Mutational analysis of a nanobody designed against a Flavobacterium DUF86 protein

The target is a DUF86 domain-containing protein from Flavobacterium, with the sequence: MSKSEIEYLRHIKQECEFILEHSKGLVEEAFYEDQVLKRAFTRCLEIIGEASKRVSLDFRLKYNSIPWKDMAGMRDKIIHHYEGVDYEIVWDTIQNRIPELDCQIELIIKEHK

The starting nanobody, numbered sequentially rather than by an antibody scheme, is: EVQLLESGGGEVQPGGSLRLSCAASGFRIRLNTMSWYRQAPGKQREWVSVIKVDGSTEYAESVKGRFTISRDNAKNTLYLQMSSLRAEDTAVYYCAKEIMRMGSRYKSPEGYWGQGTLVTVKP

Co-folded model of the target and the binder:
């Protein structure tokens, strides 16, 4: 298993940690009103998506609990041509999926000391 | 090919105990949110309990204090320890691997389900 795969996972982990750190105690209405966080979290999700595209098929099959396809398609999922970023999807992702992804990535990284 | 095979159901007297098992294959339970659901005759399937990737657990109010969810990562097996059983607990119990879609408008959680195991608490 390549060291480059673990480096892509570390990039994903860094973005998850940023999101979790800056979303502590954040309520939905405050997120929608924070123009800086909205852009920062959107960028984090894009970086997660780009890193996941670089992970090999063999690695993705081994760790099939990770939603690799959804992550790789992240930009298309959150950007509407006419409306720009769909911040409801961004909010849903940071609240309902990023904590689990962070934990999954941590466990995988630990297995490859 | 995800598979979930529940076992351990049966008949029990009120106040009794049972332990349900769910053998998982095709994925690692350590890396997934895992749940138990149940469906009583003529009723909709209802959530019972969850164990998350980080090990934290949650329970439906109706079973809190009586049921304990746990997992054995080495055996890739999920458990539901049921005690102080009541007639209302009679149902088919299902093990589920939760799938949370990422980057989509949230709605009904999707998951893989077992075939279920019947628990009957005699009146």
């Amino acid at each position: 298993m390549s060291k480059s795969e673990i480096e892509y996972l570390r990039h994903i982990k860094q973005e998850c940690e940023f999101i979790l750190e800056h979303s502590k105690g954040l309520v939905e209405e405050a997120f929608y009103e924070d123009q800086v966080l909205k852009r920062a979290f959107t960028r984090c999700l894009e970086i997660i998506g780009e890193a996941s595209k670089r992970v090999s098929l063999d690695f993705r099959l081994k760790y099939n609990s990770i939603p690799w396809k959804d992550m790789a398609g992240m930009r298309d999922k959150i950007i509407h041509h006419y409306e720009g970023v769909d911040y409801e999807i961004v909010w849903d992702t940071i609240q309902n999926r990023i904590p689990e992804l962070d934990c999954q990535i941590e466990l995988i990284i630990k297995e490859h000391k | 090919e995800v598979q979930l095979l529940e076992s351990g159901g049966g008949e029990v007297q009120p106040g009794g105990s049972l332990r349900l098992s769910c053998a998982a294959s095709g994925f690692r339970i350590r890396l997934n949110t895992m749940s138990w659901y149940r469906q009583a005759p003529g009723k909709q399937r209802e959530w019972v309990s969850v164990i998350k990737v980080d090990g934290s657990t949650e329970y439906a109010e109706s079973v809190k204090g009586r049921f304990t969810i746990s997992r054995d990562n080495a055996k890739n097996t999920l458990y539901l320890q049921m005690s102080s059983l009541r007639a209302e607990d009679t149902a088919v119990y299902y093990c589920a691997k939760e799938i949370m879609r990422m980057g989509s408008r949230y709605k009904s959680p999707e998951g893989y389900w077992g075939q279920g195991t019947l628990v009957t608490v005699k009146p």

Every structure and effect described here comes from a computational prediction of the interface, and none has been measured.

The first design, p.Arg30Val, is predicted to bind more tightly than the starting nanobody and becomes the parent sequence, on which further mutations are made. Arg30, in the binder's CDR1 loop, rests against target Leu107, whereas valine only grazes it. Since no contact is gained, the benefit may come from removing a long, positively charged side chain from this spot.

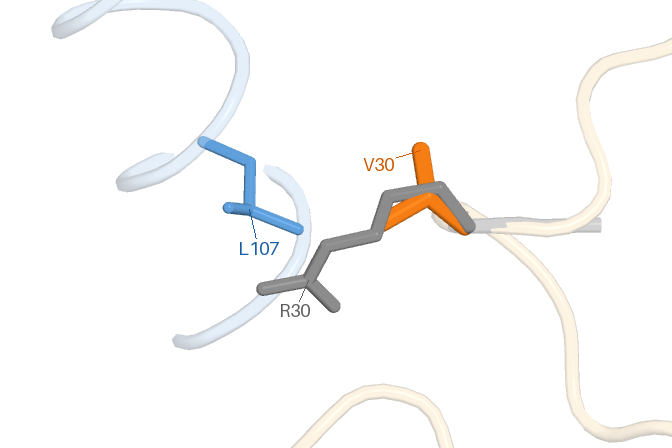
Mutation p.Arg30Val beside target Leu107, with the old side chain in gray, the new one in orange and the target residue in blue. Dashes in these pictures mark polar contacts in a single prediction; the description keeps to bonds found in a majority of the models.

With p.Arg28Asn/p.Arg101Lys, the nanobody comes out behind the parent sequence in the prediction. Two salt bridges disappear, one from Arg28 in CDR1 to target Glu111 and one from Arg101 in CDR3 to target Asp70. Lys101 keeps the positive charge and the backbone hydrogen bond to target Arg97, so the second bridge may depend on arginine's reach and broad guanidinium group.

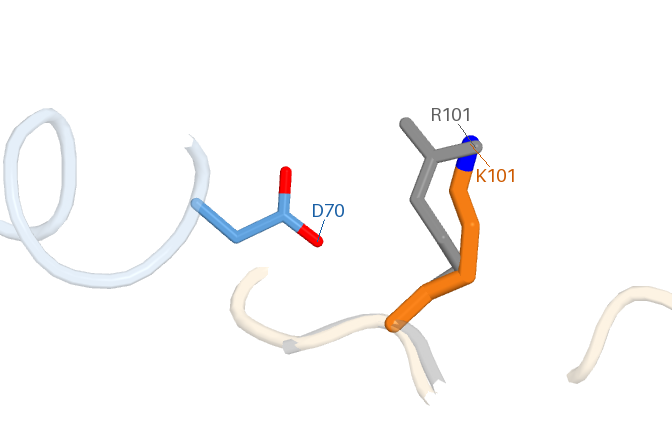
Mutation p.Arg101Lys with target Asp70.

The design p.Asn32Gly/p.Thr33Asn/p.Met100Leu/p.Tyr106Thr is predicted to bind more weakly. In CDR1, Gly32 loses the hydrogen bond to target Ser65, although Asn33 preserves the one to target Glu100. In CDR3, Met100 lies against target Pro67, Arg97, Glu100 and Leu101, while the branched leucine makes only light contacts. Neither residue at 106 engages the target steadily, leaving positions 32 and 100 as the likelier causes.

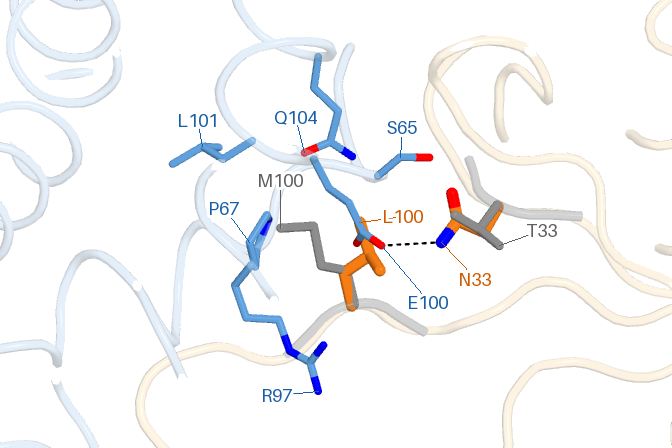
Mutations p.Thr33Asn/p.Met100Leu with target Ser65, Pro67, Arg97, Glu100, Leu101 and Gln104.

Carrying p.Leu31Val/p.Asn32Asp/p.Val53Arg/p.Met100Val, the nanobody is far less likely to bind, by the model. It cannot be placed reliably, so only the old contacts offer clues. Leu31 sits against target Tyr63, Gln104 and Leu107, and Val53 in CDR2 against target Glu100, Cys103 and Gln104. Shortening two hydrophobic side chains while adding two charges to the interface plausibly spoils the fit.

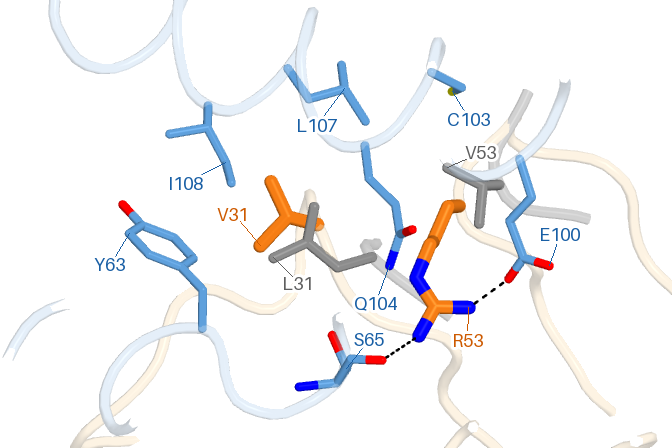
Mutations p.Leu31Val/p.Val53Arg with target residues including Tyr63, Glu100, Cys103, Gln104 and Leu107.

The combination p.Arg28Lys/p.Leu31Tyr/p.Met100Phe/p.Gly103Tyr comes out far behind in the prediction. Tyr31 adds a hydrogen bond to target Glu111, Phe100 retains methionine's partners, and Tyr103 presses into a patch that includes target Met74, Ile78 and Ile89. However, Lys28 has no stable contact, and Arg105 loses its salt bridge to target Glu88. The three rings may gain their contacts at the expense of the surrounding loop geometry.

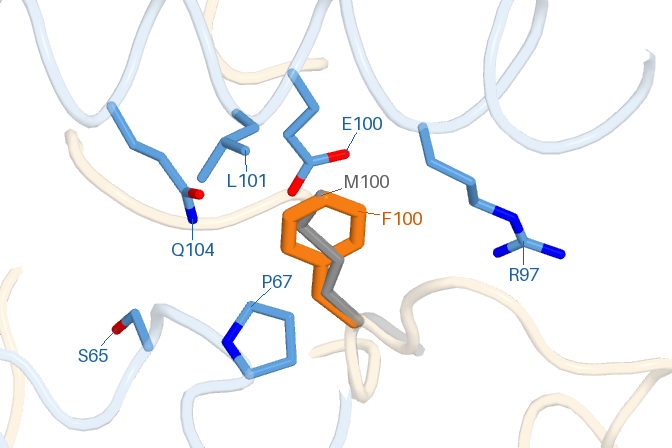
Mutation p.Met100Phe with target Ser65, Pro67, Arg97, Glu100, Leu101 and Gln104.

For p.Arg28Ile/p.Val30Ile/p.Ser104Gly/p.Tyr106Arg, predicted binding is about unchanged, and the parent sequence stays. Ile28 exchanges the salt bridge with target Glu111 for contact with target Tyr63, and Leu31 now reaches target Ile108. The other three new residues only brush the surface. The bridge thus appears dispensable here, perhaps because hydrophobic contact compensates.

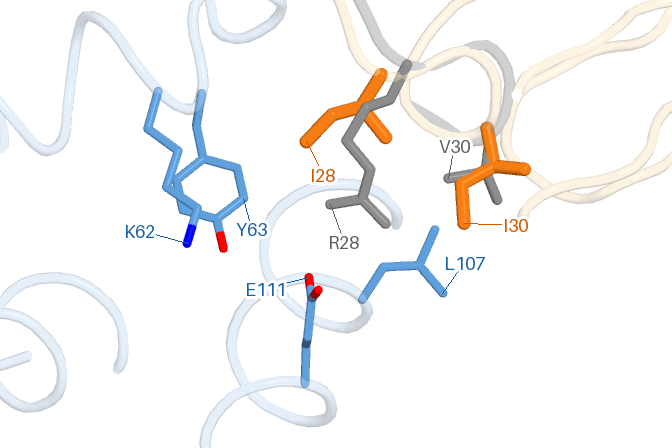
Mutations p.Arg28Ile/p.Val30Ile with target Lys62, Tyr63, Leu107 and Glu111.

The CDR3 pair p.Arg101Tyr/p.Met102Phe is predicted to bind much more weakly. Tyrosine cannot form the salt bridge to target Asp70. Met102 nestles among target Pro67, Met71, Met74, Arg97 and Leu101, and phenylalanine keeps these while adding target Thr93 and Ile98. The lost charge pair is the visible cost, though a rigid ring may also suit this pocket less well than flexible methionine.

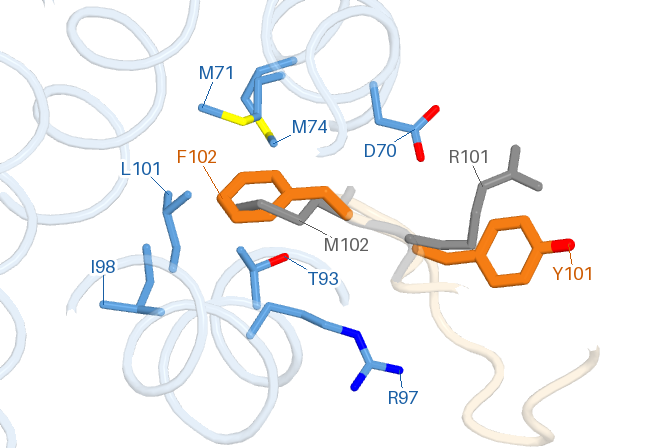
Mutations p.Arg101Tyr/p.Met102Phe with target Asp70, Met71, Met74, Thr93, Arg97, Ile98 and Leu101.

The CDR1 pair p.Arg28Lys/p.Asn32Ser comes out ahead in the prediction, and both mutations enter the parent sequence. Lys28 holds the salt bridge to target Glu111 while also lying against target Tyr63. The smaller Ser32 maintains the hydrogen bond to target Ser65, and Leu31 gains target Ile108. Together, these conservative changes seem to seat the loop more snugly without sacrificing its polar contacts.

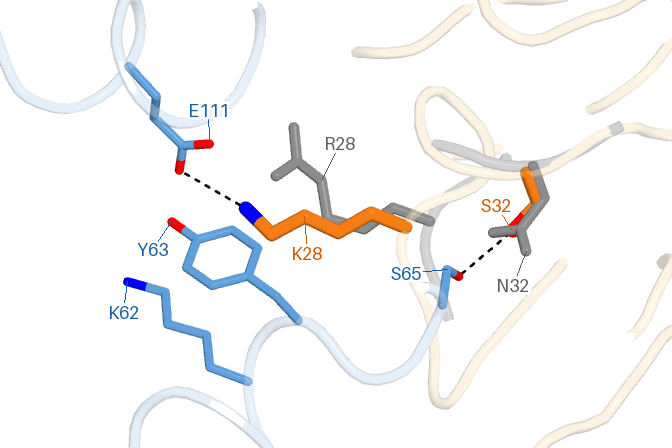
Mutations p.Arg28Lys/p.Asn32Ser with target Lys62, Tyr63, Ser65 and Glu111.

The design p.Phe27Tyr/p.Leu31Tyr/p.Glu98Arg/p.Arg101Trp is much less likely to bind, by the model, and yields no dependable complex. Replacing Glu98 removes a negative charge near target Glu100, which might be expected to help. Any such relief is presumably outweighed by other changes, such as losing the close fit of Leu31 or the salt bridge from Arg101 to target Asp70.

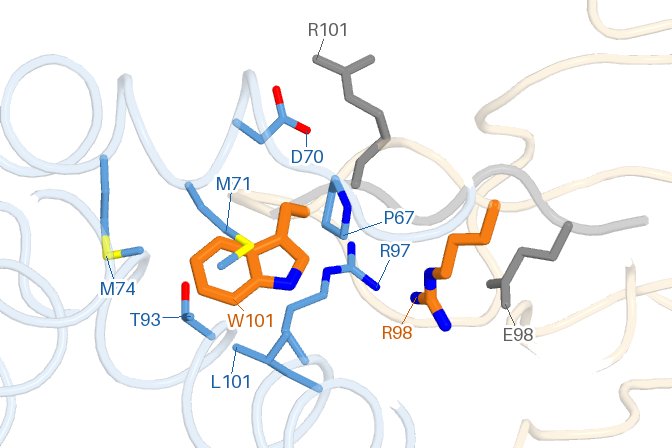
Mutations p.Glu98Arg/p.Arg101Trp with target residues including Pro67, Asp70, Met74 and Arg97.

With p.Leu31Tyr/p.Met102Arg, the nanobody is predicted to bind far more weakly. Tyr31 again bonds to target Glu111, but Arg102 holds none of methionine's contacts. The binder shifts, with Lys28 leaving target Tyr63 and Met100 leaving target Pro67 and Arg97. A likely contributor is the cost of burying a charge in a largely hydrophobic pocket already bordered by an arginine.

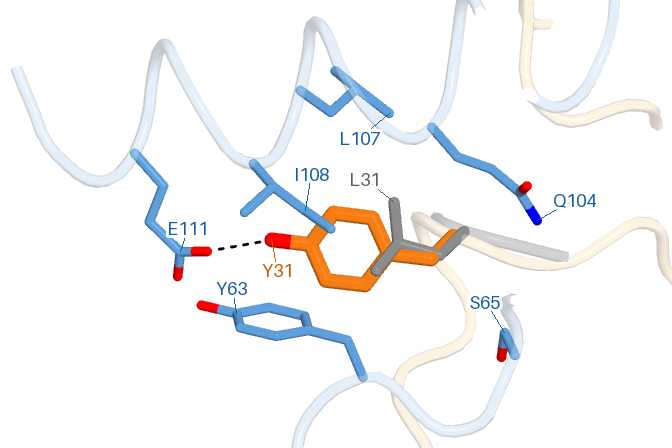
Mutation p.Leu31Tyr with target Tyr63, Ser65, Gln104, Leu107, Ile108 and Glu111.

The single mutation p.Ser108Asn comes out level in the prediction and is not retained. Neither side chain at this CDR3 position makes lasting contact with the target, consistent with a neutral exchange of small polar residues.

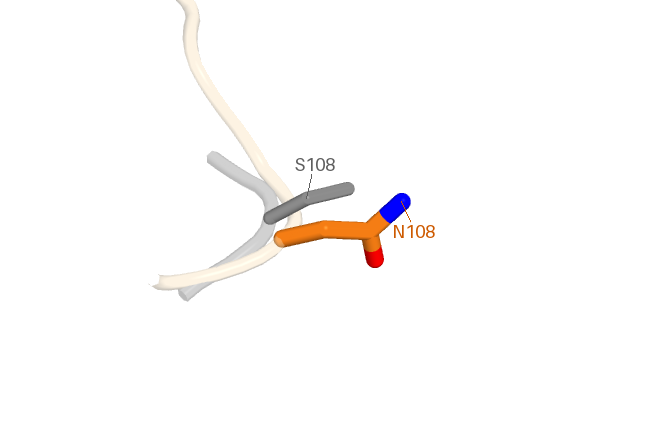
Mutation p.Ser108Asn, with no target residue near enough to draw.

The set p.Thr33Val/p.Met100Leu/p.Met102Phe/p.Ser104Arg falls far behind the parent sequence in the prediction. Val33 still meets target Glu100 but lacks the hydroxyl to bond with it, Leu100 again sits loosely, and Lys28 loses target Tyr63. Arg104 stays peripheral. Phe102 contacts more residues than methionine, and two backbone hydrogen bonds appear elsewhere, but these additions apparently do not make up for the losses.

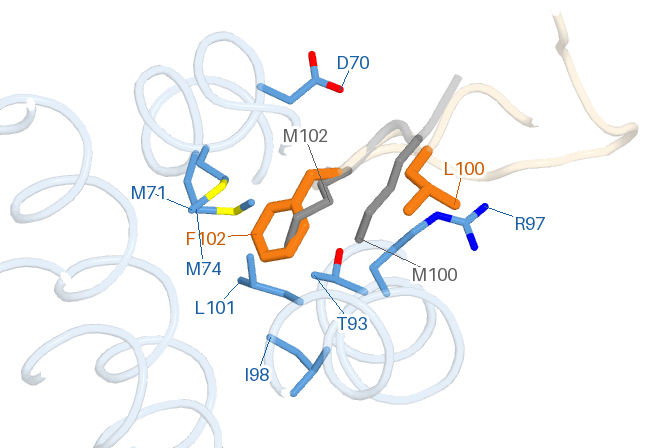
Mutations p.Met100Leu/p.Met102Phe with target Asp70, Met71, Met74, Thr93, Arg97, Ile98 and Leu101.

The CDR3 design p.Gly103Ala/p.Ser104Ile/p.Tyr106Leu/p.Gly111Tyr is more likely to bind, by the model, and becomes the parent sequence. Where glycine only skims the surface, Ala103 rests on target Lys77 and forms a backbone hydrogen bond to target Thr93. Met102 gains target Thr93 and gives up target Met71. Ile104 remains marginal, and Leu106 and Tyr111 have no persistent partners. Alanine, which adds a methyl group and restricts the backbone, offers a plausible explanation, but its effect cannot be separated from the other three.

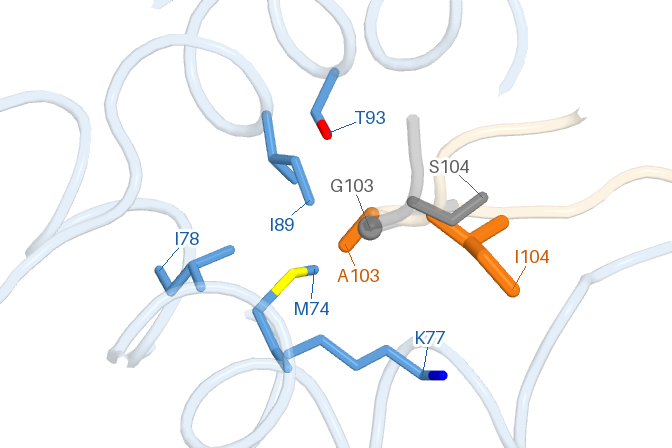
Mutations p.Gly103Ala/p.Ser104Ile with target Met74, Lys77, Ile78, Ile89 and Thr93.

With p.Gly26Asn in CDR1, the nanobody is predicted to bind about as tightly as before, and glycine is kept. The hydrogen bond to target Asn64 uses the binder's backbone, so either residue can supply it.

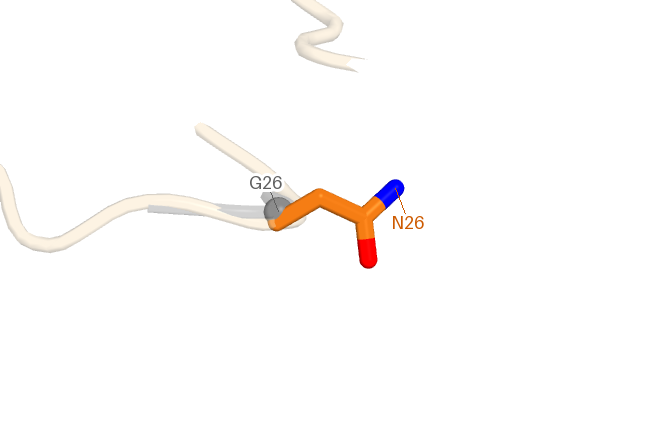
Mutation p.Gly26Asn, with no target residue near enough to draw.

Introducing p.Leu31Thr/p.Asp54Val/p.Met102Tyr/p.Ala103Trp makes the nanobody far less likely to bind, by the model, which finds no convincing arrangement for the complex. Asp54 in CDR2 only grazes target Cys103 in the parent sequence, but the other three sites are closely engaged. Threonine probably covers less of the hydrophobic patch under Leu31, while adjacent aromatic residues at 102 and 103 may overfill their space.

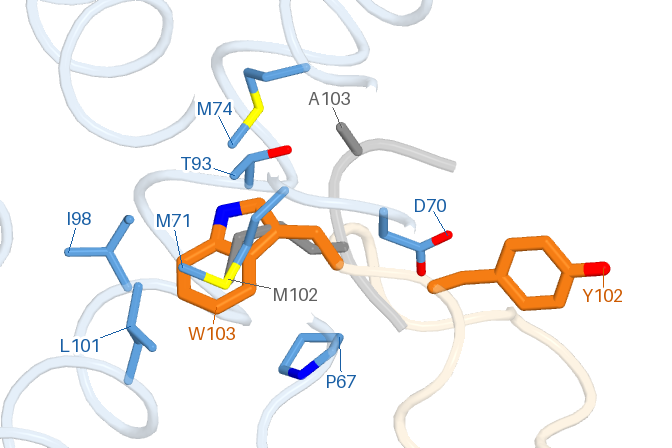
Mutations p.Met102Tyr/p.Ala103Trp laid onto the parent sequence's pose, with target residues including Asp70, Met71, Met74 and Thr93.

The combination p.Met100Gln/p.Met102Phe/p.Ile104Tyr/p.Leu106Tyr is predicted to bind more weakly. The polar Gln100 gains a hydrogen bond to target Gln104 but no longer lies against target Arg97 and Leu101. Phe102 again broadens its contacts, Ala103 trades target Lys77 for target Met74, and the two tyrosines make little or no contact. Replacement of one or both methionines is the likeliest cause.

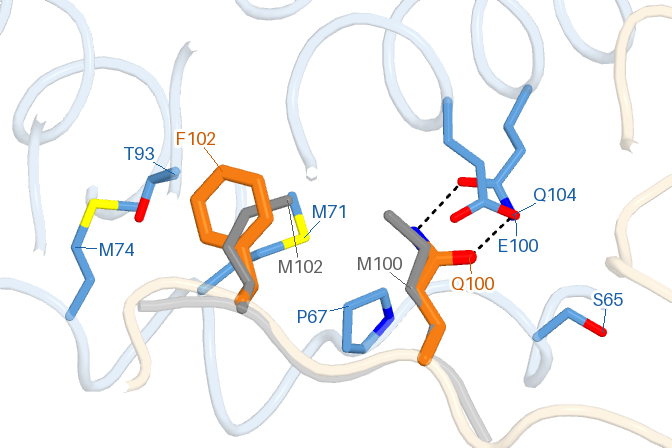
Mutations p.Met100Gln/p.Met102Phe with target Ser65, Pro67, Met71, Met74, Thr93, Glu100 and Gln104.

The design p.Leu31Val/p.Ala103Ser/p.Arg105Pro/p.Leu106Phe comes out behind in the prediction. The shorter Val31 keeps target Gln104 but loses target Tyr63, Leu107 and Ile108. Ser103 lacks the backbone bond to target Thr93, and Pro105 removes the salt bridges to target Asp86 and Glu88. Any of these losses could outweigh the new contact of Lys28 with target Lys62 and the glancing one of Phe106 with target Asp92.

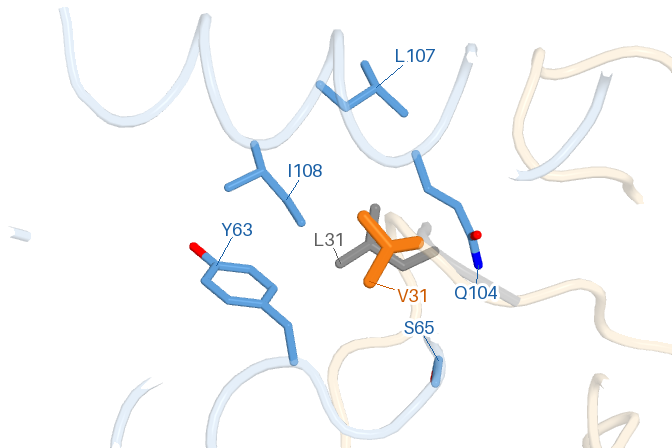
Mutation p.Leu31Val with target Tyr63, Ser65, Gln104, Leu107 and Ile108.

After p.Val30Asp, the nanobody is about as likely to bind, by the model, and valine stays. Aspartate, like valine and isoleucine, only brushes target Leu107. Tolerance of such different side chains suggests that the earlier gain at this position owes more to removing arginine than to valine's hydrophobicity.

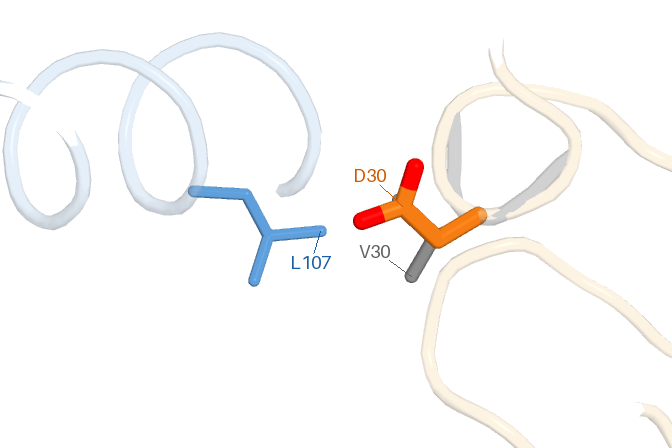
Mutation p.Val30Asp beside target Leu107.

The pair p.Gly26His/p.Ser32His is predicted to bind much more weakly. His26 loses the backbone bond to target Asn64, and His32 leans on target Ser65 without bonding to it. Although Met102 regains target Met71, Lys28, Leu31 and Met100 each lose a partner, suggesting that the bulkier rings unsettle CDR1 and the neighbouring part of CDR3.

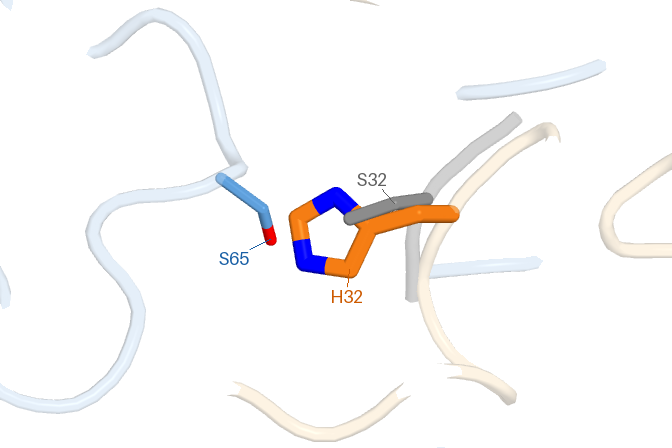
Mutation p.Ser32His beside target Ser65.

The best design overall carries p.Arg28Lys/p.Arg30Val/p.Asn32Ser/p.Gly103Ala/p.Ser104Ile/p.Tyr106Leu/p.Gly111Tyr. It comes out far ahead of the starting nanobody in the prediction, with a confidently modelled interface, and its sequence is: EVQLLESGGGEVQPGGSLRLSCAASGFKIVLSTMSWYRQAPGKQREWVSVIKVDGSTEYAESVKGRFTISRDNAKNTLYLQMSSLRAEDTAVYYCAKEIMRMAIRLKSPEYYWGQGTLVTVKP

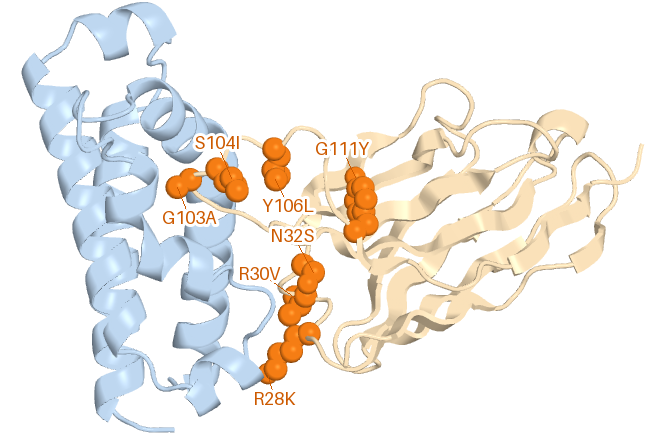
The whole final complex, with the target in pale blue, the binder in pale orange and side chains that differ from the start as orange spheres.

Against this target, the predictions favor two hydrophobic anchors with polar contacts around them. In CDR1, leucine at 31 covers target Tyr63, Gln104, Leu107 and Ile108. It is supported by lysine at 28, which reaches target Tyr63 and Glu111, and by small hydrogen-bonding residues at 32 and 33, facing target Ser65 and Glu100. Val53 adds compact contact from CDR2. In CDR3, the preferred anchor is a pair of flexible methionines at 100 and 102, around target Pro67, Arg97 and Leu101, followed by alanine at 103. Arginine at 101 pairs with target Asp70, and arginine at 105 with target Asp86 and Glu88.

Binder positions 30, 104, 106 and 108 appear more permissive, although arginine at 30 is disfavored. The predictions also weigh against designs that shorten or enlarge Leu31, replace either methionine, give up the CDR3 salt bridges, or put bulky rings at 32 or 103. These cautions rest on mutations made in combination, so their individual costs are uncertain, but designs with larger aromatic residues at the anchors repeatedly come out behind even when they touch more of the target.